# Mutating a nanobody against a Rhodobacterales acyl carrier protein

The target was an acyl carrier protein from Rhodobacterales: MPNDLIHHALTSEIAARRPDIDAAALRDPAATLNDLGIDSLMVVDLIMEFAERYGADLETVLDGVEPPQSLADFTALLSTFQQKAA

The starting nanobody, numbered sequentially rather than by an antibody scheme: QVQLVESGGGSVQAGGSLRLSCAASGNTSSVGNMGWFRQGPGKEREGVASISTDSGSTYYTDSVKGRFTISQDNAKNTIYLQMNSLKPEDTAMYFCAGRHPIFRRLKPFGMFLYWGRGTQVTVSS

All structures and binding effects described here were predicted by computer, and none was measured.

## Design 1: Asn27 to Leu, Ser30 to Met, Met111 to Arg

This design ranked far worse than the starting nanobody, which remained the template. Binder Asn27 and Ser30, in CDR1, had only grazed target Leu41, while Met111, in CDR3, had rested on target Leu62 and Pro67. The mutant could not be placed reliably. A charge against that nonpolar patch was the likeliest problem, although no mutation was isolated.

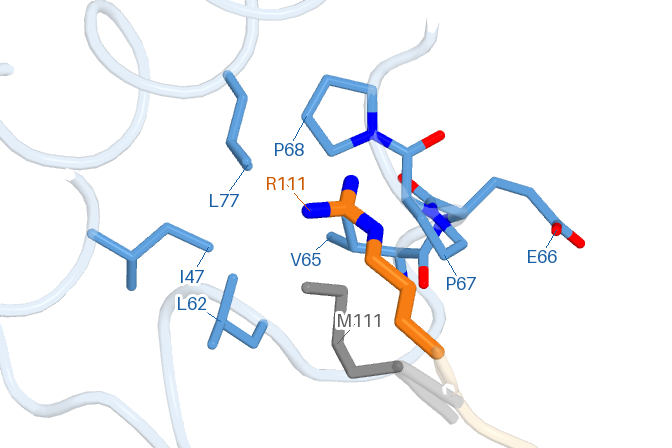
Met111 to Arg overlaid on the template's pose, with the old side chain gray, the new one orange and target residues, including Leu62 and Pro67, blue. Each close-up shows one of several predicted models, with close polar atoms joined by dashes; the discussion ignores those that don't recur across predictions.

## Design 2: Asn27 to Arg, His100 to Lys, Phe112 to Ile

These mutations were expected to reduce affinity sharply and were dropped. In the template's CDR3, His100 lay against target Val44 and Phe112 just brushed target Pro67. No dependable binding mode emerged, perhaps because a long, charged lysine suited the valine less than a compact ring did.

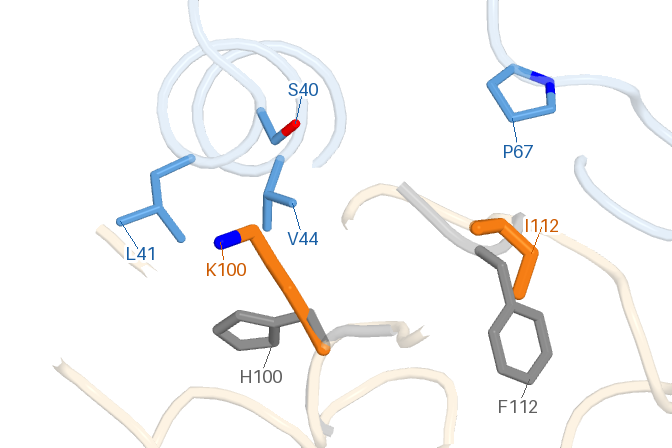
His100 to Lys and Phe112 to Ile overlaid on the template's pose, near target Val44 and Pro67.

## Design 3: Phe103 to Tyr, Leu113 to Arg

The result was expected to be a much weaker binder, so the template stood. Binder Phe103 had covered target Val44, Ile47 and Leu62, and Leu113 had met target Pro67 while its backbone hydrogen-bonded to target Ser40. Both mutations brought polar groups to greasy surfaces, which may explain why no convincing complex was predicted.

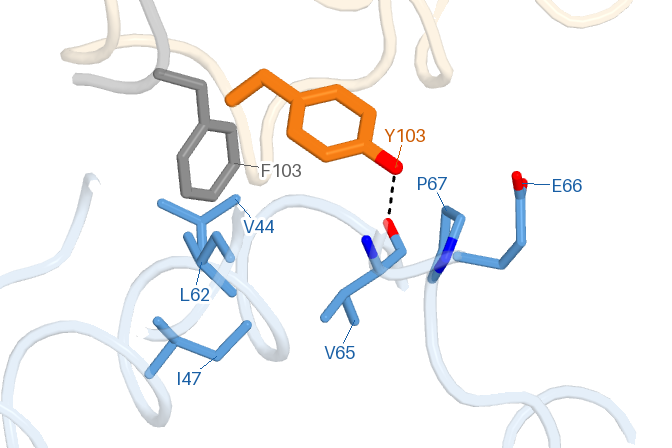
Phe103 to Tyr beside target Val44, Ile47 and Leu62.

## Design 4: Phe103 to Leu, Met111 to Phe, Phe112 to Tyr

This combination ranked better and became the template. Where methionine had reached target Leu62 and Pro67, binder Phe111 also engaged Ile47, Val65 and Glu66. The smaller Leu103 only skimmed target Leu58 and Leu62, Tyr112 stayed at the fringe of target Pro67, and binder Ile102 lost target Val44. The broad, nonpolar ring at 111 plausibly outweighed those losses, though the credit belonged to the set.

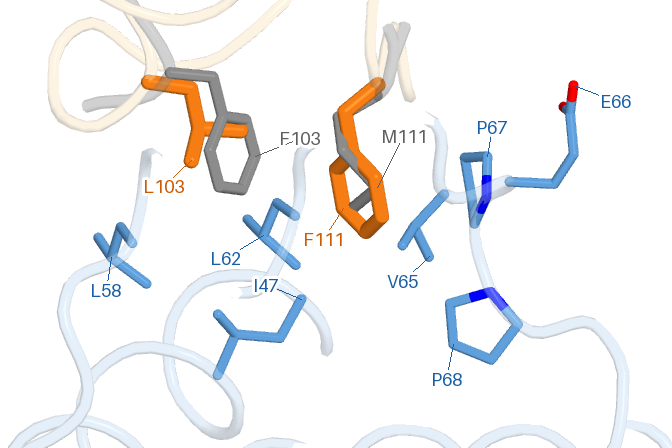
Met111 to Phe and Phe103 to Leu among target Ile47, Leu58, Leu62, Val65 and Pro67.

## Design 5: Arg105 to Lys, Tyr114 to His

The pair ranked worse than the new template and was set aside. Binder Lys105 leaned on target Glu59 just as arginine had. Further along CDR3, His114 traded tyrosine's packing against target Ser40 and Leu41 for a hydrogen bond to Ser40, while binder Leu113 lost its backbone bond to that serine. The new bond may not have repaid those losses.

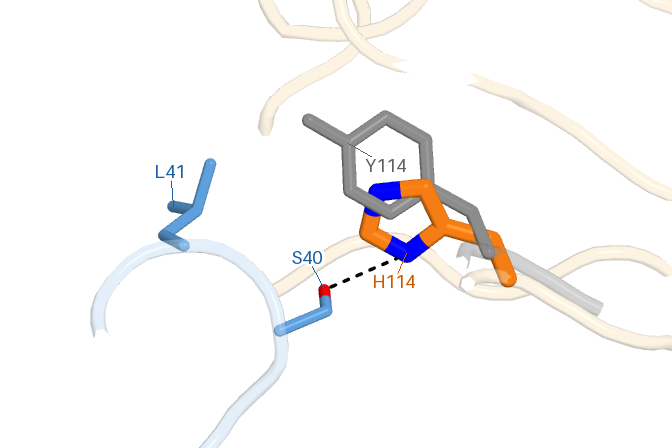
Tyr114 to His next to target Ser40 and Leu41.

## Design 6: Ile102 to Met, Arg105 to Asn, Leu106 to Arg

Predicted affinity fell steeply, and the template was kept. Binder Ile102 had contacted target Met48 and Leu58, Arg105 had met target Glu59, and Leu106 had spanned target Glu59 and Leu62. Arginine at 106 might have suited the glutamate, but probably not the neighboring leucine. Without a trustworthy pose, that remained a guess.

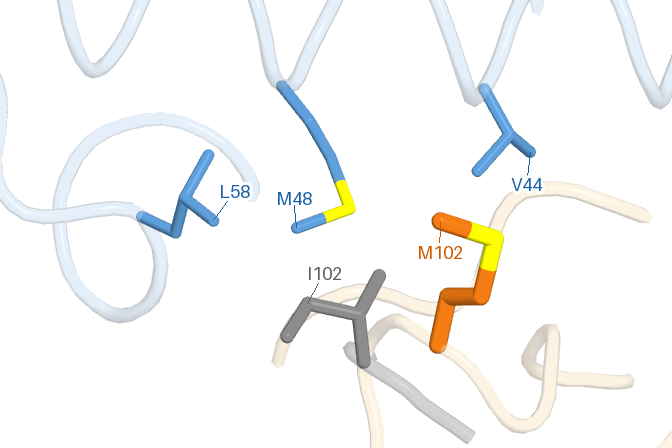
Ile102 to Met near target Val44, Met48 and Leu58.

## Design 7: Arg105 to His, Phe111 to Arg, Tyr112 to Met

This design ranked far worse and was discarded. It altered the binder's contact with target Glu59, its light touch on Pro67, and the ring lying across Ile47, Leu62 and Val65. As in design 1, arginine at 111 came with no credible pose, again suggesting that this patch disfavored charge.

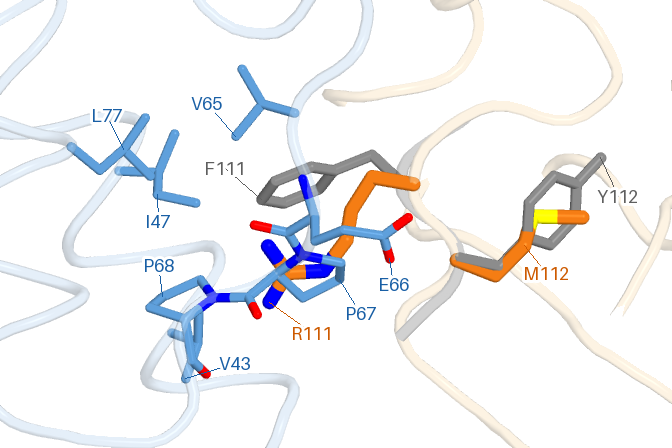
Phe111 to Arg and Tyr112 to Met overlaid on the template's pose, by target Ile47, Val65 and Pro67.

## Design 8: Ser30 to Val, His100 to Arg, Phe111 to Trp

A far weaker binder was predicted, leaving the template unchanged. Binder Ser30 had hardly reached target Leu41, so suspicion fell on the other sites. Arginine put a charge where His100 had met target Val44, and tryptophan may have been too bulky for the space around target Ile47 and Leu62. The complex was too uncertain to distinguish these explanations.

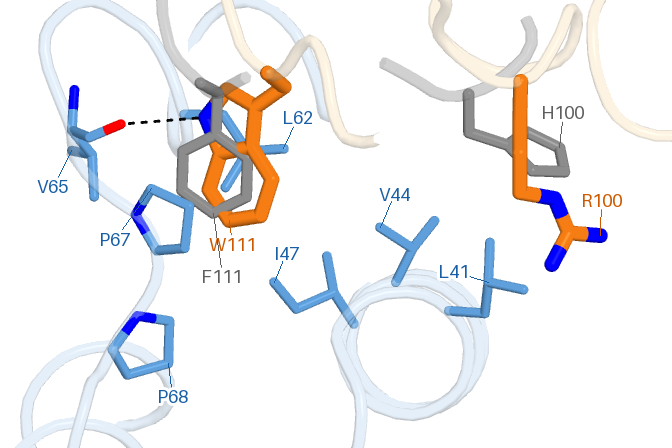
Phe111 to Trp and His100 to Arg with target Val44, Ile47, Leu62 and Pro67.

## Design 9: Ser30 to Gly, His100 to Tyr, Ile102 to Tyr

Together these were expected to reduce affinity greatly, and none was retained. Binder His100 and Ile102 had sat along a target helix, on Val44 and Met48 respectively, but the mutant found no reliable placement. The large tyrosines may have crowded that helix, while glycine could have loosened CDR1.

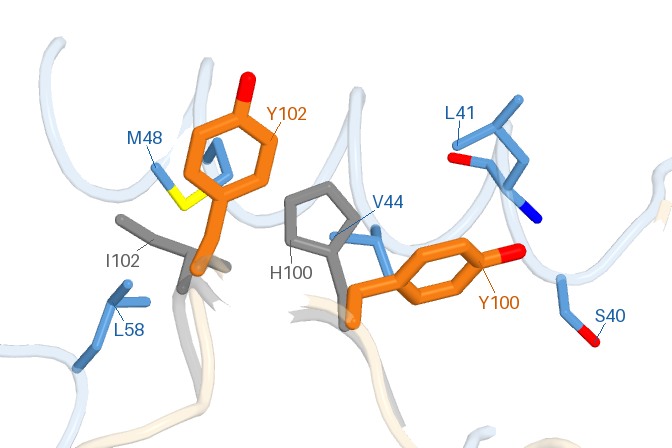
His100 to Tyr and Ile102 to Tyr near target Val44, Met48 and Leu58.

## Design 10: Arg105 to Lys, Tyr114 to Asp

This pair was expected to enhance affinity, and both mutations entered the template. Binder Lys105 stayed on target Glu59, and Asp114 replaced tyrosine's packing with a hydrogen bond to target Ser40. Binder Leu113 now packed against Ser40 instead of bonding to it, Phe111 gained target Pro68, Ser30 took over from Asn27 on target Leu41, and Ile102 lost target Leu58.

Design 5 differed only at 114, so aspartate was favored over histidine there. Since both bonded to target Ser40, that bond alone did not explain the gap. The shorter, acidic side chain may have let its neighbors settle better.

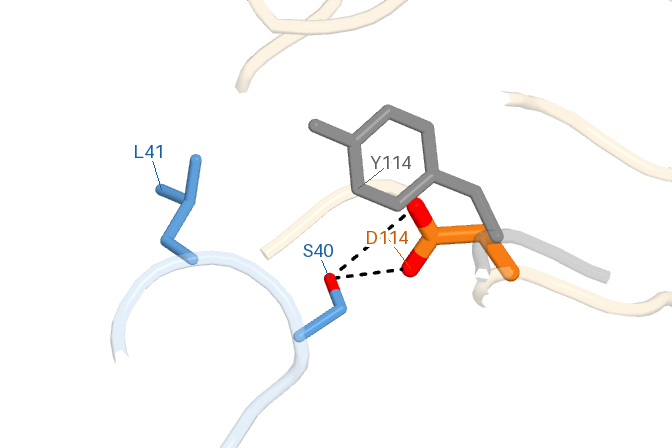
Tyr114 to Asp next to target Ser40 and Leu41.

## Design 11: Ser30 to Asp, Ile102 to Pro

The ranking was essentially unchanged, so the template stayed. Binder Asp30 still met target Leu41, and Pro102 added target Val44 while keeping Met48. Binder His100 gained packing on target Ser40 and Leu41 and a hydrogen bond to Ser40, but Phe111 lost target Pro68. That loss, or a carboxylate against leucine, may have offset the gains.

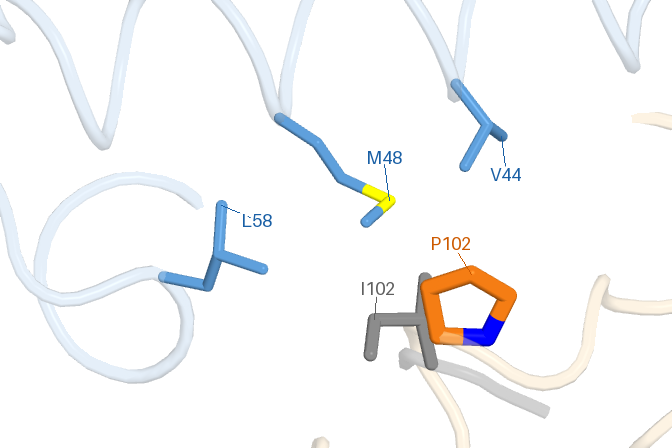
Ile102 to Pro beside target Val44, Met48 and Leu58.

## Design 12: Ser30 to Arg, Leu113 to Arg

This mutant ranked far worse and went no further. Binder Ser30 had rested on target Leu41, and Leu113 on target Ser40, Val43 and Pro67. These largely nonpolar surfaces probably offered little to a charged group. As with Arg113 in design 3, no well-defined complex emerged.

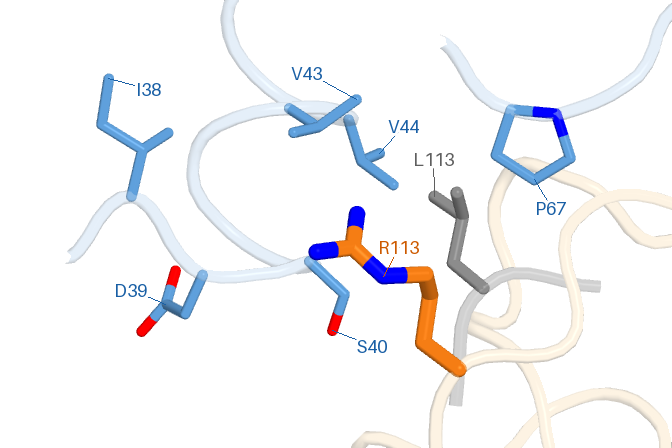
Leu113 to Arg among target Asp39, Ser40, Val43 and Pro67.

## Design 13: Asn27 to Val, Lys105 to Thr, Lys107 to Tyr

The design was expected to be a weaker binder and was not adopted. Binder position 27 remained marginal to target Leu41, the short Thr105 scarcely reached target Glu59, and Tyr107 gave up a salt bridge to target Asp63 without gaining a stable contact. Binder Phe111 also lost target Leu77. Removing positive charges opposite this acidic stretch was a plausible cause.

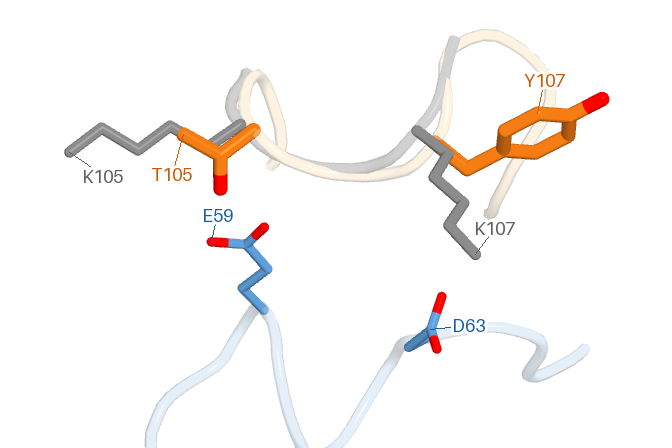
Lys105 to Thr and Lys107 to Tyr with target Glu59 and Asp63.

## Design 14: Asn27 to Phe, Val31 to Ile, Ile102 to Pro

This one was expected to be a stronger binder and became the template. Binder Pro102 again covered target Val44 and Met48, and His100 again gained target Ser40 and Leu41, including the hydrogen bond to Ser40. The repetition suggested that proline's rigid ring shaped the loop to seat the histidine.

In CDR1, neither Phe27 nor Ile31 touched the target consistently, and Ser30 lost target Leu41. Proline had brought no net gain in design 11, so the CDR1 context apparently mattered, in a way the contacts did not settle.

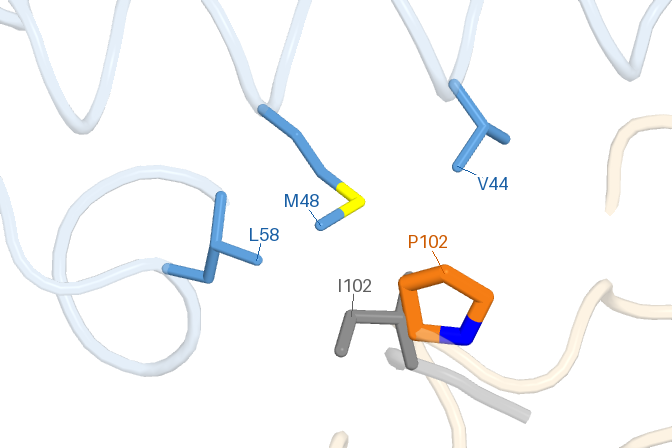
Ile102 to Pro with target Val44, Met48 and Leu58.

## Design 15: His100 to Asn, Lys105 to Arg, Pro108 to Arg

These mutations ranked far worse, and the template held. Binder Asn100 kept target Leu41 and Val44 but lost Ser40, while Arg105 only grazed target Leu58 and Glu59. Unlike proline, Arg108 engaged the target, with packing and a backbone hydrogen bond at Glu59 and a salt bridge to Asp63. However, binder Lys107 lost that same aspartate and Leu113 lost target Val43, so the new contacts seemingly came at the expense of established ones.

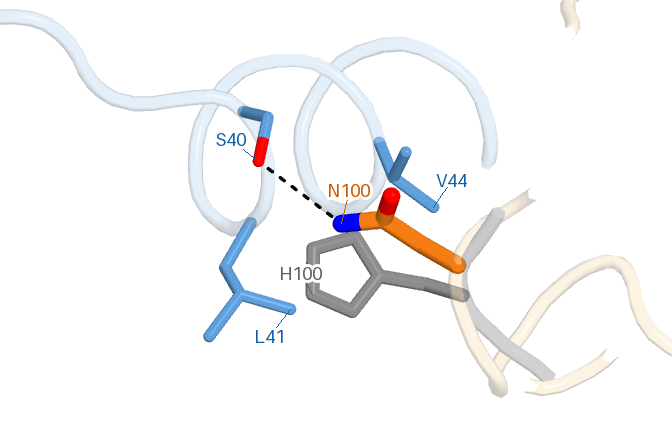
His100 to Asn near target Ser40, Leu41 and Val44.

## Design 16: Leu106 to Val, Phe111 to Tyr

The pair was expected to reduce affinity severely and was dropped. Binder Leu106 had lain on target Glu59 and Leu62, and Phe111 in a site lined by target Ile47, Leu62, Val65 to Pro68, and Leu77. The mutant's pose was unresolved. Valine may have fallen short, or tyrosine may have buried a hydroxyl without a partner.

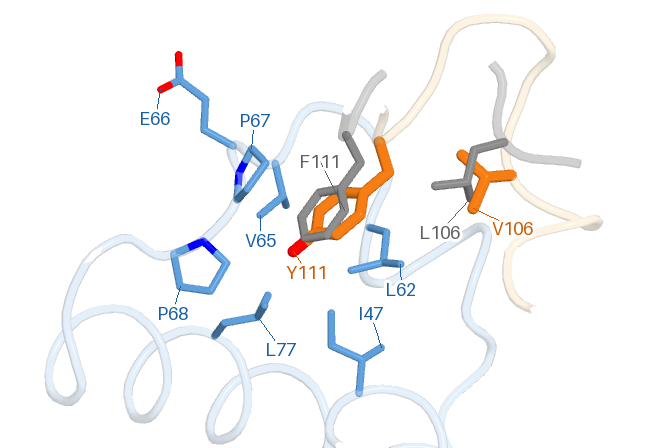
Phe111 to Tyr and Leu106 to Val among target Ile47, Leu62, Pro67 and Leu77.

## Design 17: Pro102 to Lys, Phe111 to Val

This design ranked far worse than the template. Binder Val111 made only glancing contact with target Leu62 and Val65, leaving most of the ring's site empty. Lys102 kept target Met48 but not Val44, and binder His100 lost target Ser40 and Leu41, consistent with proline having positioned it. Either mutation could have driven the decline.

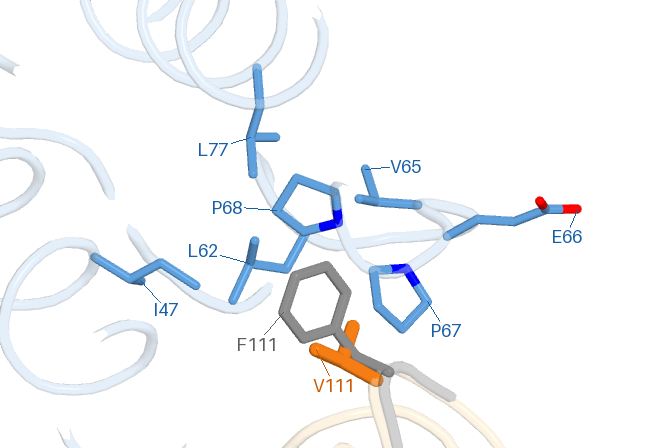
Phe111 to Val with target Ile47, Leu62, Val65 and Leu77.

## The best design and what the predictions favored

Design 14 was best overall and ranked far better than the start, with a confidently predicted interface. It carried Asn27 to Phe, Val31 to Ile, Ile102 to Pro, Phe103 to Leu, Arg105 to Lys, Met111 to Phe, Phe112 to Tyr and Tyr114 to Asp.

Its sequence: QVQLVESGGGSVQAGGSLRLSCAASGFTSSIGNMGWFRQGPGKEREGVASISTDSGSTYYTDSVKGRFTISQDNAKNTIYLQMNSLKPEDTAMYFCAGRHPPLRKLKPFGFYLDWGRGTQVTVSS

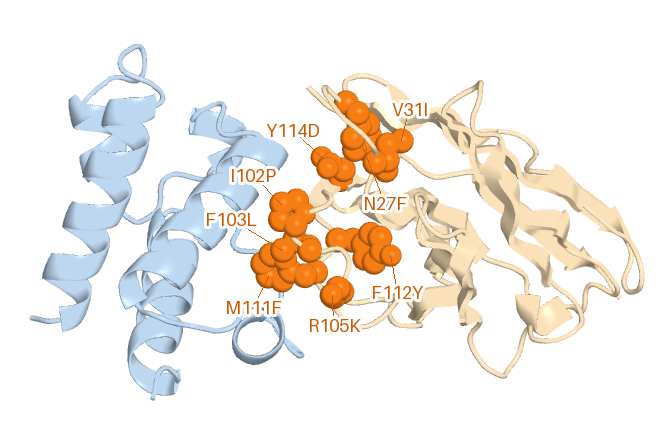
The whole final complex, with the target pale blue, the binder pale orange and side chains differing from the start as orange spheres.

The predictions favored an interface carried by CDR3. Binder Phe111 filled the nonpolar site around target Ile47, Leu62 and Pro67, supported by leucines at 103, 106 and 113. Binder His100 and a compact Pro102 followed the target helix from Ser40 to Met48, and Asp114 added a hydrogen bond to target Ser40. Lysines at 105 and 107 complemented target Glu59 and Asp63, while CDR1 contributed little direct contact.

The predictions disfavored designs with arginine at binder positions 106, 111 or 113, a larger, polar or much smaller residue at 111, a replacement for His100, or loss of both lysines. Because mutations came in groups, these were inferred patterns, but they pointed toward closely fitted nonpolar side chains at the center, with positive charge reserved for the target's acidic edge.